# Mutating a minibinder against a Cof-subfamily hydrolase

The target is a Cof-subfamily hydrolase (haloacid dehalogenase superfamily, subfamily IIB) from Actinomycetes.

Target sequence: MHSLATPRLVATDLDGTALRTDGTVSSRTVAAFARVEESGAALVFVTGRPPRWMRPVADAVRHRGLAVCANGALVYDLHTERIVESHLIAVDALQEVVAQLRANVPGLAFSVEYEGGFAHESDFLIGRLDRKAQNVVCADSASLTSRPCAKLLALHPGMGPDELLATVHELVGHLVTATHSSGRGLIEMSAHGVTKATALAALAREHAVEAADVVAFGDMPNDLPMLSWAGTSYAVANAHPEVLAAVDHVTAANNDDGVALVLEELYT

Starting binder: SEEEFEEAIEEFEEALDAFIANEDEEIEDALAEELLEAFIDIDDAHKEAVAESDKPIELREVYHQYRYAWRDNIYLQ

Backbone model:
């Protein structure tokens, strides 16, 4: 690493980037994160995870840093374990989006991430973690859309993710920001204009940090807007080919402490 | 090696089939752990196979298919 200037903000994805594949954070990486904060720089995690899945991460990083959660919709302070900012889909937009998608794409099932909970239609297949969670409820669409939400999810059992995303964007892209990170027909929607990158940029401005003073780490295509925005970008060696081709630098894999190696060079 | 990568994939597919077919809540966590370990073996074998290969992009594409399969069954399903 040959940067002469110490970044004022470190932004990193979690799963597949700062986290080892088993979900842990190595002691080397914990020490590197401590150096970042001791220098006075901001440490920001940027993730699709909701705050309700963040406790193991908070424990692993010794409650350091802020997290841009739910693809930018929620800013979560790992030290206090509180949501400190929210960018929610308003009820009117939420209701219109569900109405449009249901009318034009047969077979969709919906779920929503709120600030403090998750609700899903009976046909929305939920994952193992949510089957065991206490703050997960099954509800109809009238109930789901009665409150603002951080994220709206649409699942289609037969469509691929690229096809579904294109359709969702055409129908409701003026109302919400849509993306996917799954191999299934699962589309995630945030309030219009809210992304990992825009949420990170807003947080940087709050800390009086310019993009030029940000170093960012990622591994998947949904990290590309953040990596492109940051003054310096890294991919871990296990990153998707599109990400490897787009970043300024490549470091070691997530399981080989790739983020920590870079931070050790940047923060003495 | 590519051989080790293919073997890791076969073991993952077996673990995935067992996880998906399971109806016993008492062993679900053990099967999820076996699936994770099988995917970690894919991670390790993939890294070595890419280092040896004259076709690393194809190997990375296959890897990400199995990464999606693992994530989809642990987090999203």
């Amino acid at each position: 690493m040959h940067s002469l200037a110490t970044p004022r903000l470190v932004a990193t994805d979690l799963d597949g980037t700062a986290l080892r594949t088993d979900g842990t954070v190595s002691s080397r990486t914990v020490a590197a994160f401590a150096r970042v904060e001791e220098s006075g720089a901001a440490l920001v995690f940027v993730t699709g995870r909701p705050p309700r899945w963040m406790r193991p991460v908070a424990d692993a990083v010794r409650h350091r840093g802020l997290a841009v959660c739910a693809n930018g919709a929620l800013v979560y302070d790992l030290h206090t374990e509180r949501i400190v900012e929210s960018h929610l889909i308003a009820v009117d937009a939420l209701q219109e989006v569900v109405a449009q998608l249901r009318a034009n794409v047969p077979g969709l099932a919906f779920s929503v991430e709120y600030e403090g909970g998750f609700a899903h239609e009976s046909d929305f297949l939920i994952g193992r973690l949510d089957r065991k969670a206490q703050n997960v409820v099954c509800a109809d669409s009238a109930s789901l859309t009665s409150r603002p939400c951080a994220k709206l999810l649409a699942l289609h059992p037969g469509m691929g993710p690229d096809e579904l995303l294109a359709t969702v964007h055409e129908l409701v892209g003026h109302l919400v920001t849509a993306t996917h990170s799954s191999g299934r027909g699962l589309i995630e929607m945030s309030a219009h204009g809210v992304t990992k990158a825009t949420a990170l940029a807003a947080l940087a401005r709050e800390h009086a940090v310019e993009a030029a003073d940000v170093v960012a780490f990622g591994d998947m295509p949904n990290d590309l807007p953040m990596l492109s925005w940051a003054g310096t970008s890294y991919a871990v060696a296990n990153a998707h080919p599109e990400v490897l081709a787009a970043v300024d630098h490549v470091t070691a894999a997530n399981n080989d402490d790739g983020v920590a190696l870079v931070l050790e060079e940047l923060y003495t | 090696s590519e051989e080790e990568f293919e073997e890791a994939i076969e073991e993952f597919e077996e673990a995935l089939d067992a996880f998906i077919a399971n109806e016993d809540e008492e062993i679900e966590d053990a099967l999820a752990e076996e699936l994770l370990e099988a995917f970690i073996d894919i991670d390790d074998a993939h890294k070595e196979a890419v280092a040896e290969s004259d076709k690393p992009i194809e190997l990375r594409e296959v890897y990400h298919q199995y990464r999606y399969a693992w994530r989809d069954n642990i987090y999203l399903q």

None of these binders has been made or assayed, so every structure and binding effect is a prediction.

## Helix 2 and its neighbours

Round 1 puts D29E, D43A and V62T into the starting binder, our first template, and the variant ranks far lower. In helix 2, D29 forms salt bridges with target R128 and K132, and D43 hydrogen-bonds to target T21 and N255; V62, in helix 3, has no lasting partner. Alanine cannot make those side-chain hydrogen bonds, which may matter, but the variant cannot be placed reliably on the target.

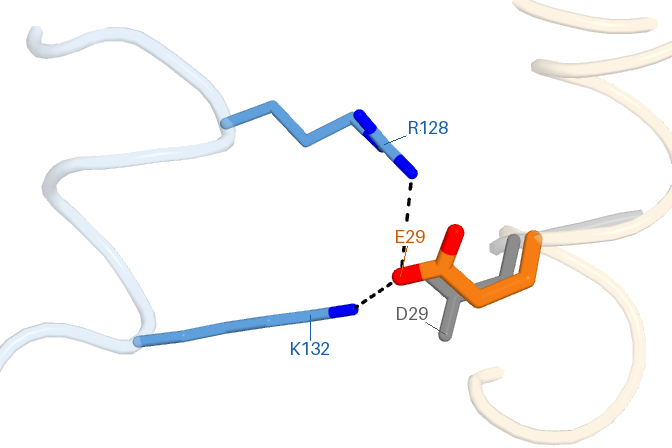
D29E beside target R128 and K132, with the old side chain in gray, the new one in orange and target residues in blue. Dashes in these pictures mark polar contacts in a single prediction; the text goes by what most predictions agree on, which may be fewer bonds.

Round 2 tries E28R, K47H and Y68F, which are predicted to diminish binding sharply. Binder E28 pairs with target R131, so arginine puts positive against positive. Binder K47 pairs with target D256, which histidine only grazes. Since F68 keeps the tyrosine's packing in helix 3, the lost charge pairs are the likelier cause.

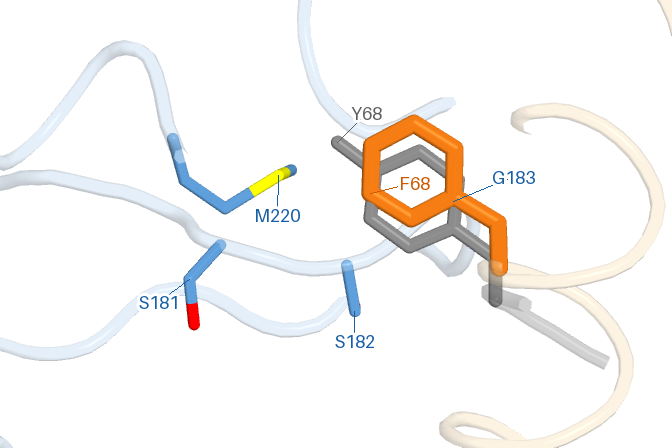
Y68F with target S181, S182, G183 and M220.

With F19V and R71F in round 3, the modelled interface deteriorates badly. F19, in helix 1, rests against target R128, while R71, in helix 3, just brushes target S181. Valine may be too short to reach, and phenylalanine may suit a polar loop poorly, but there is no dependable pose to check either idea.

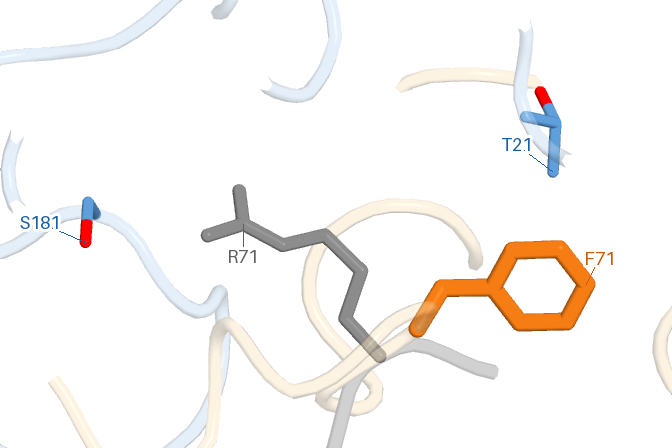
R71F near target T21 and S181.

Round 4 combines D43A, H64E and W70R and ranks far below the template. Besides removing the D43 carboxylate, it replaces two helix 3 rings with charges: H64, which lies against target H240, and W70, against target T21. The binding mode becomes uncertain, and the three effects cannot be separated.

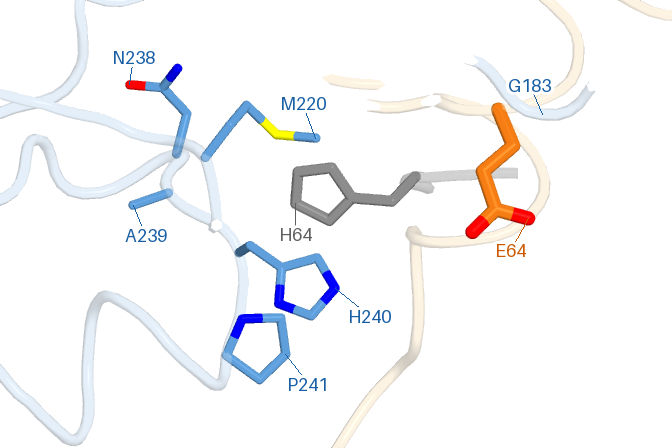
H64E, overlaid on the template's pose, with target M220, N238, A239 and H240.

D43M, Y68A and L76A, in round 5, are predicted to be very harmful together. Methionine is a poor substitute for aspartate's hydrogen bonding. The alanines trim side chains that touch target S181–G183 and M220 (Y68) and target L186 (L76, in the binder's tail). No convincing complex emerges to show which loss counts.

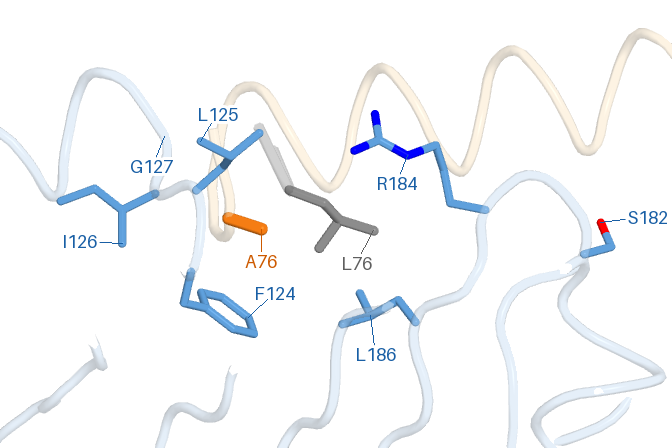
L76A among target F124, I126, R184 and L186.

Round 6 brings E28K and L36R, and the variant is predicted to bind much more weakly. Lysine reverses the charge facing target R131, and arginine replaces a leucine nestled against target T21 and D22. Repulsion at position 28 would fit round 2, although here the new contacts are unresolved.

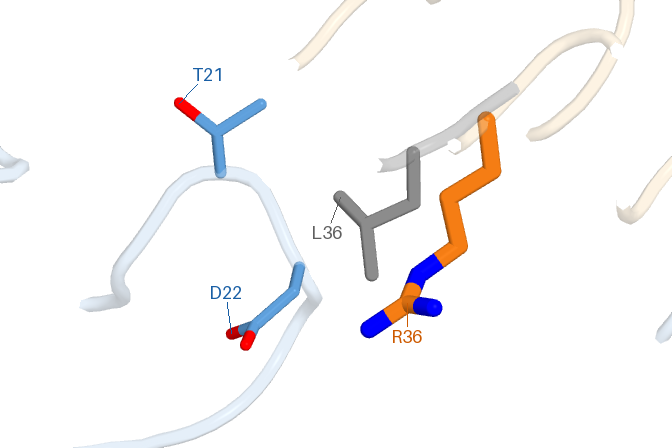
L36R next to target T21 and D22.

In round 7, I40Y with Y75S ranks lower. Binder Y40 still touches target T21 and adds a hydrogen bond to the D22 backbone. In the tail, however, Y75 covers target W53 and L129, whereas serine hardly reaches L129. Binder D43 also loses its hydrogen bonds, and R60 its contact with target P241. The new bond apparently cannot pay for all this.

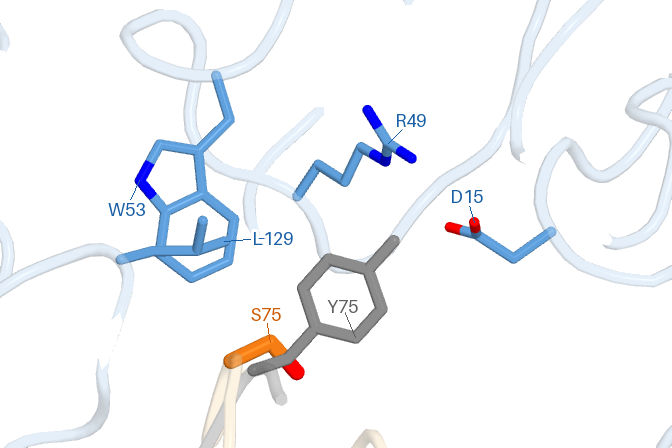
Y75S with target R49, W53 and L129.

Round 8 pairs E28V with R67M, and predicted binding drops steeply. Both remove a charge used in a salt bridge: E28 with target R131, and R67 of helix 3 with target D219. Hydrophobic side chains cannot replace such pairs, a plausible explanation that the unsettled pose leaves unconfirmed. The starting binder remains the template.

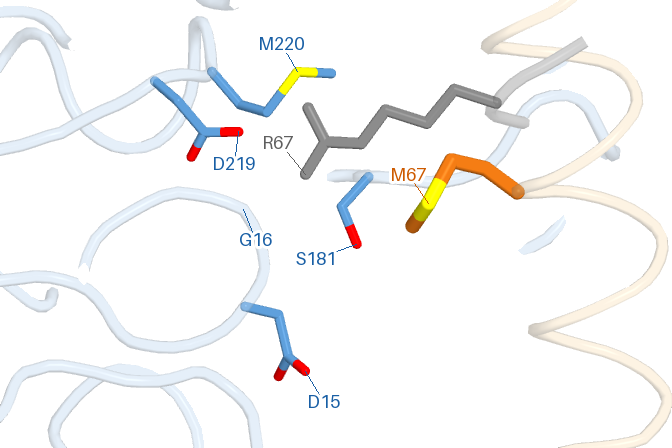
R67M, superimposed on the template's pose, near target D15, D219 and M220.

## The C-terminal tail and helix 3

Round 9 introduces I27V and L76T, which are predicted to boost binding greatly. Position 27, in helix 2, has no stable target contact before or after. At 76, threonine gives up leucine's contact with target L186 but keeps the main-chain hydrogen bond to R184. It now sits against target W53, F118 and I126 and hydrogen-bonds to D130 and the G127 backbone. Binder Q77 also settles onto target P50 and W53, and binder R60 bonds to the backbone of target A237.

Threonine offers both a methyl and a hydroxyl, which seems to suit this partly greasy, partly polar pocket. The contacts point to L76T, though it is never tried alone. Both mutations enter the template.

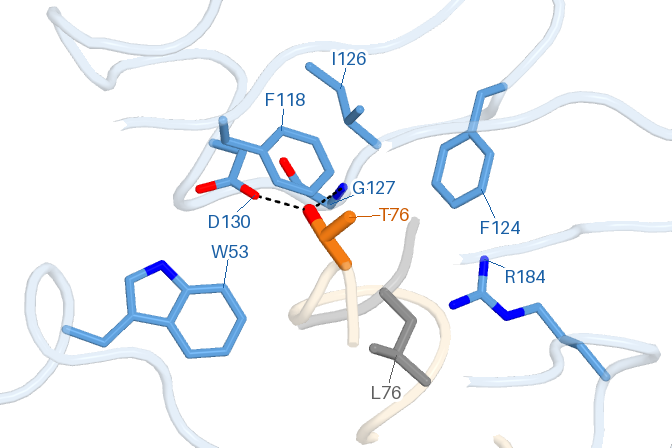
L76T among target W53, F118, I126, G127 and D130.

Round 10 changes helix 3 with H64I, R67E and Y68L, and ranks far lower than the new template. Binder H64 hydrogen-bonds to the backbone of target N238 and H240, a loop that isoleucine only skims. Binder R67 engages target D15, D219 and M220; glutamate trades these for a hydrogen bond to T21. Binder L68 retains only target G183. Binder I74 gains contact with target L129, but I40's packing and D43's bond to target T21 disappear. The loss of polar anchors probably contributes.

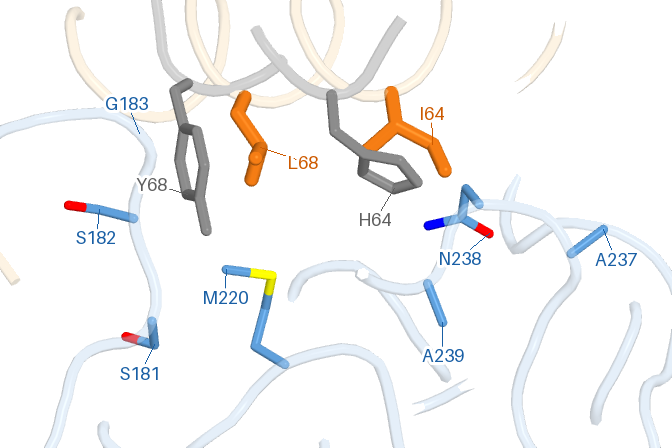
H64I and Y68L with target G183, M220, N238 and A239.

After K47E, H64Y and T76F in round 11, the modelled interface deteriorates severely. Binder E47 faces target D256 with a like charge. Y64 leans on target M220, A239 and H240 without histidine's hydrogen bonds. F76 lies against target R184 and L186 and abandons threonine's pocket contacts, perhaps because it is too bulky, and binder Q77 leaves target P50 and W53. Any of the three could be responsible.

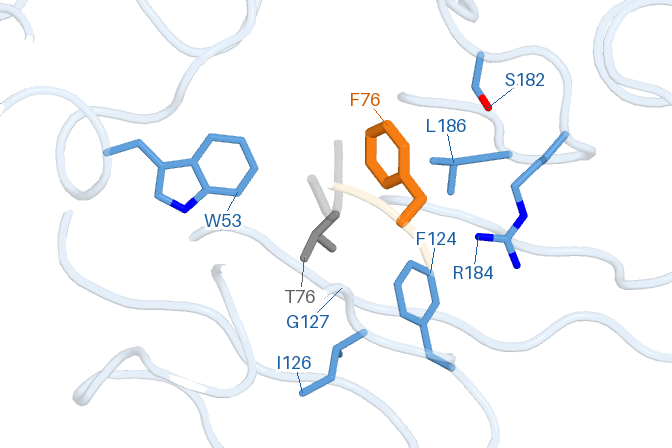
T76F with target W53, I126, R184 and L186.

## Around target T21 and the S181–R184 loop

Round 12 tests F39L, K55N and Y68A, and the variant ranks higher. In helix 2, leucine touches target T21 as phenylalanine does, while loop position 55 has no steady partner either way. A68 gives up nearly all of tyrosine's packing against target S182, G183 and M220, and binder R67 lets go of target D219 and M220. In exchange, binder H64 gains packing against target M220 and A239, and D43 against target T21.

Smaller side chains may let these neighbours settle closer, but no single mutation can take the credit. Neither the ring at 68 nor the R67 salt bridge appears essential here, which cautions against blaming their loss for rounds 5 and 8. All three mutations carry forward.

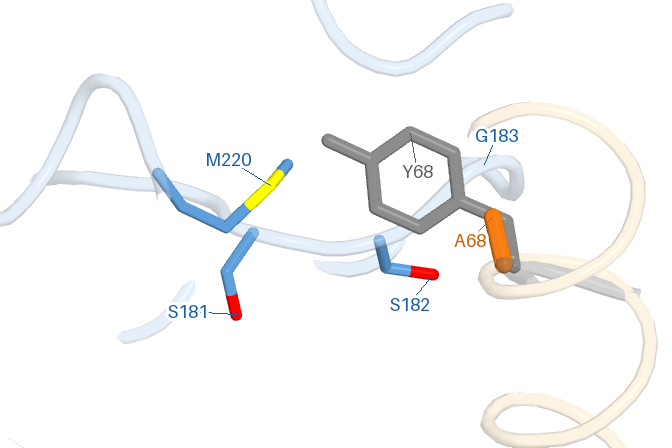
Y68A beside target S181, S182, G183 and M220.

E28Y, D43N and T76F follow in round 13 and are predicted to weaken binding drastically. They remove the charge paired with target R131, neutralize the aspartate bonded to target T21 and N255, and take the hydroxyl from the pocket by target D130. With no trustworthy pose, these remain suspects only.

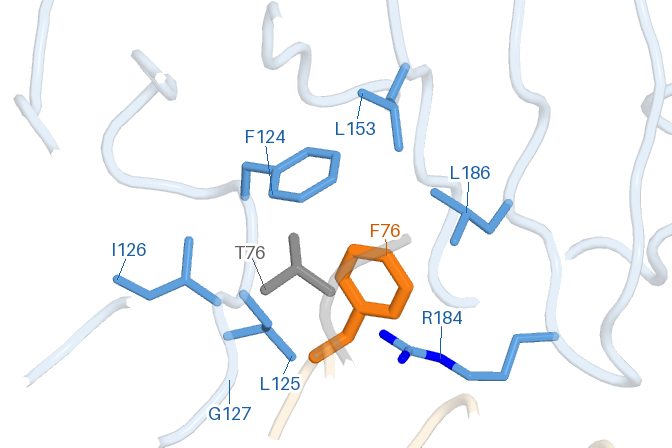
T76F amid target F124, I126, L153 and L186.

Round 14 applies L39S, A68H and R71T, and ranks far lower. Serine scarcely reaches target T21, and T71 loses arginine's packing and backbone hydrogen bond at target S181. Binder H68 does contact target D15 and M220 and bonds to D219, while binder E28 and R67 gain salt bridges to target R128 and D219. However, H64 loses its bond to target N238, and D43's packing and R67's bond at target T21 also go. The added contacts seem worth less than those displaced.

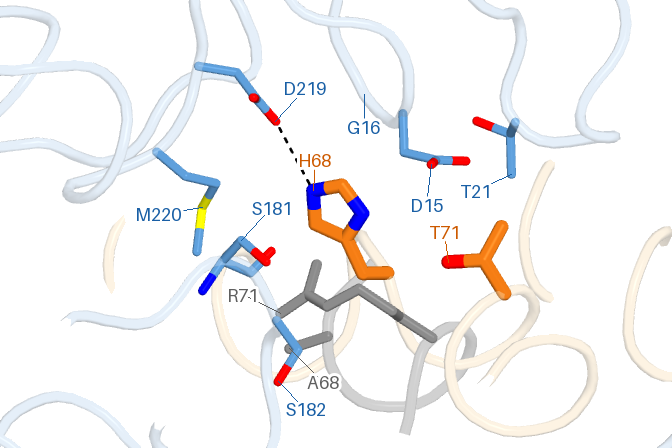
A68H and R71T with target D15, T21, S181, D219 and M220.

## The interface as a whole

The highest-ranked design comes from round 12 and carries I27V, F39L, K55N, Y68A and L76T. It is predicted to bind far more tightly than the start, with a confidently modelled interface.

Final binder: SEEEFEEAIEEFEEALDAFIANEDEEVEDALAEELLEALIDIDDAHKEAVAESDNPIELREVYHQYRAAWRDNIYTQ

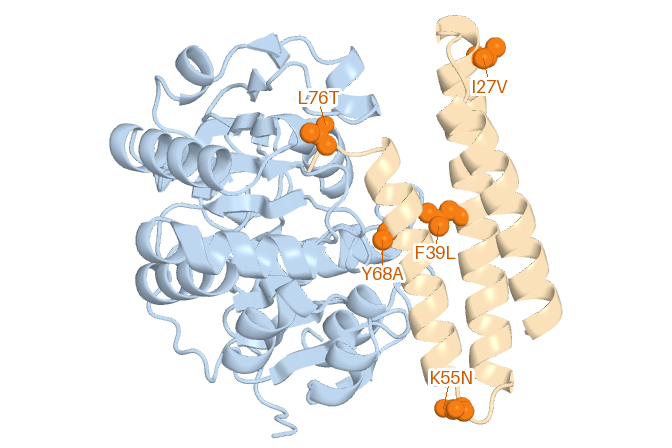
The final complex, with the target in pale blue, the binder in pale orange and side chains that differ from the start as orange spheres.

Because every round changes several residues, preferences at single positions are inferences. In the binder's tail, the predictions favor a small side chain that both packs and hydrogen-bonds at 76: threonine, between target W53, I126 and D130. It is flanked by an aromatic Y75 on target W53 and L129, and by Q77, which bonds to target E113 and K151.

Along helix 2, they favor acids at 28 and 29 facing target R128, R131 and K132, and lysine at 47 facing target D256. Around target T21, they favor hydrophobic residues at 36, 39 and 40 with aspartate at 43. On helix 3, the preferred pattern is histidine at 64 bonding to the target's N238–H240 backbone, R71 and D72 engaging its S181–R184 loop, and no more than alanine needed at 68.

The changes to avoid are those seen in lower-ranked designs: reversing the charge at 28 or 47, replacing D43 or H64, shrinking 39 or 75 to serine, and putting phenylalanine at 76.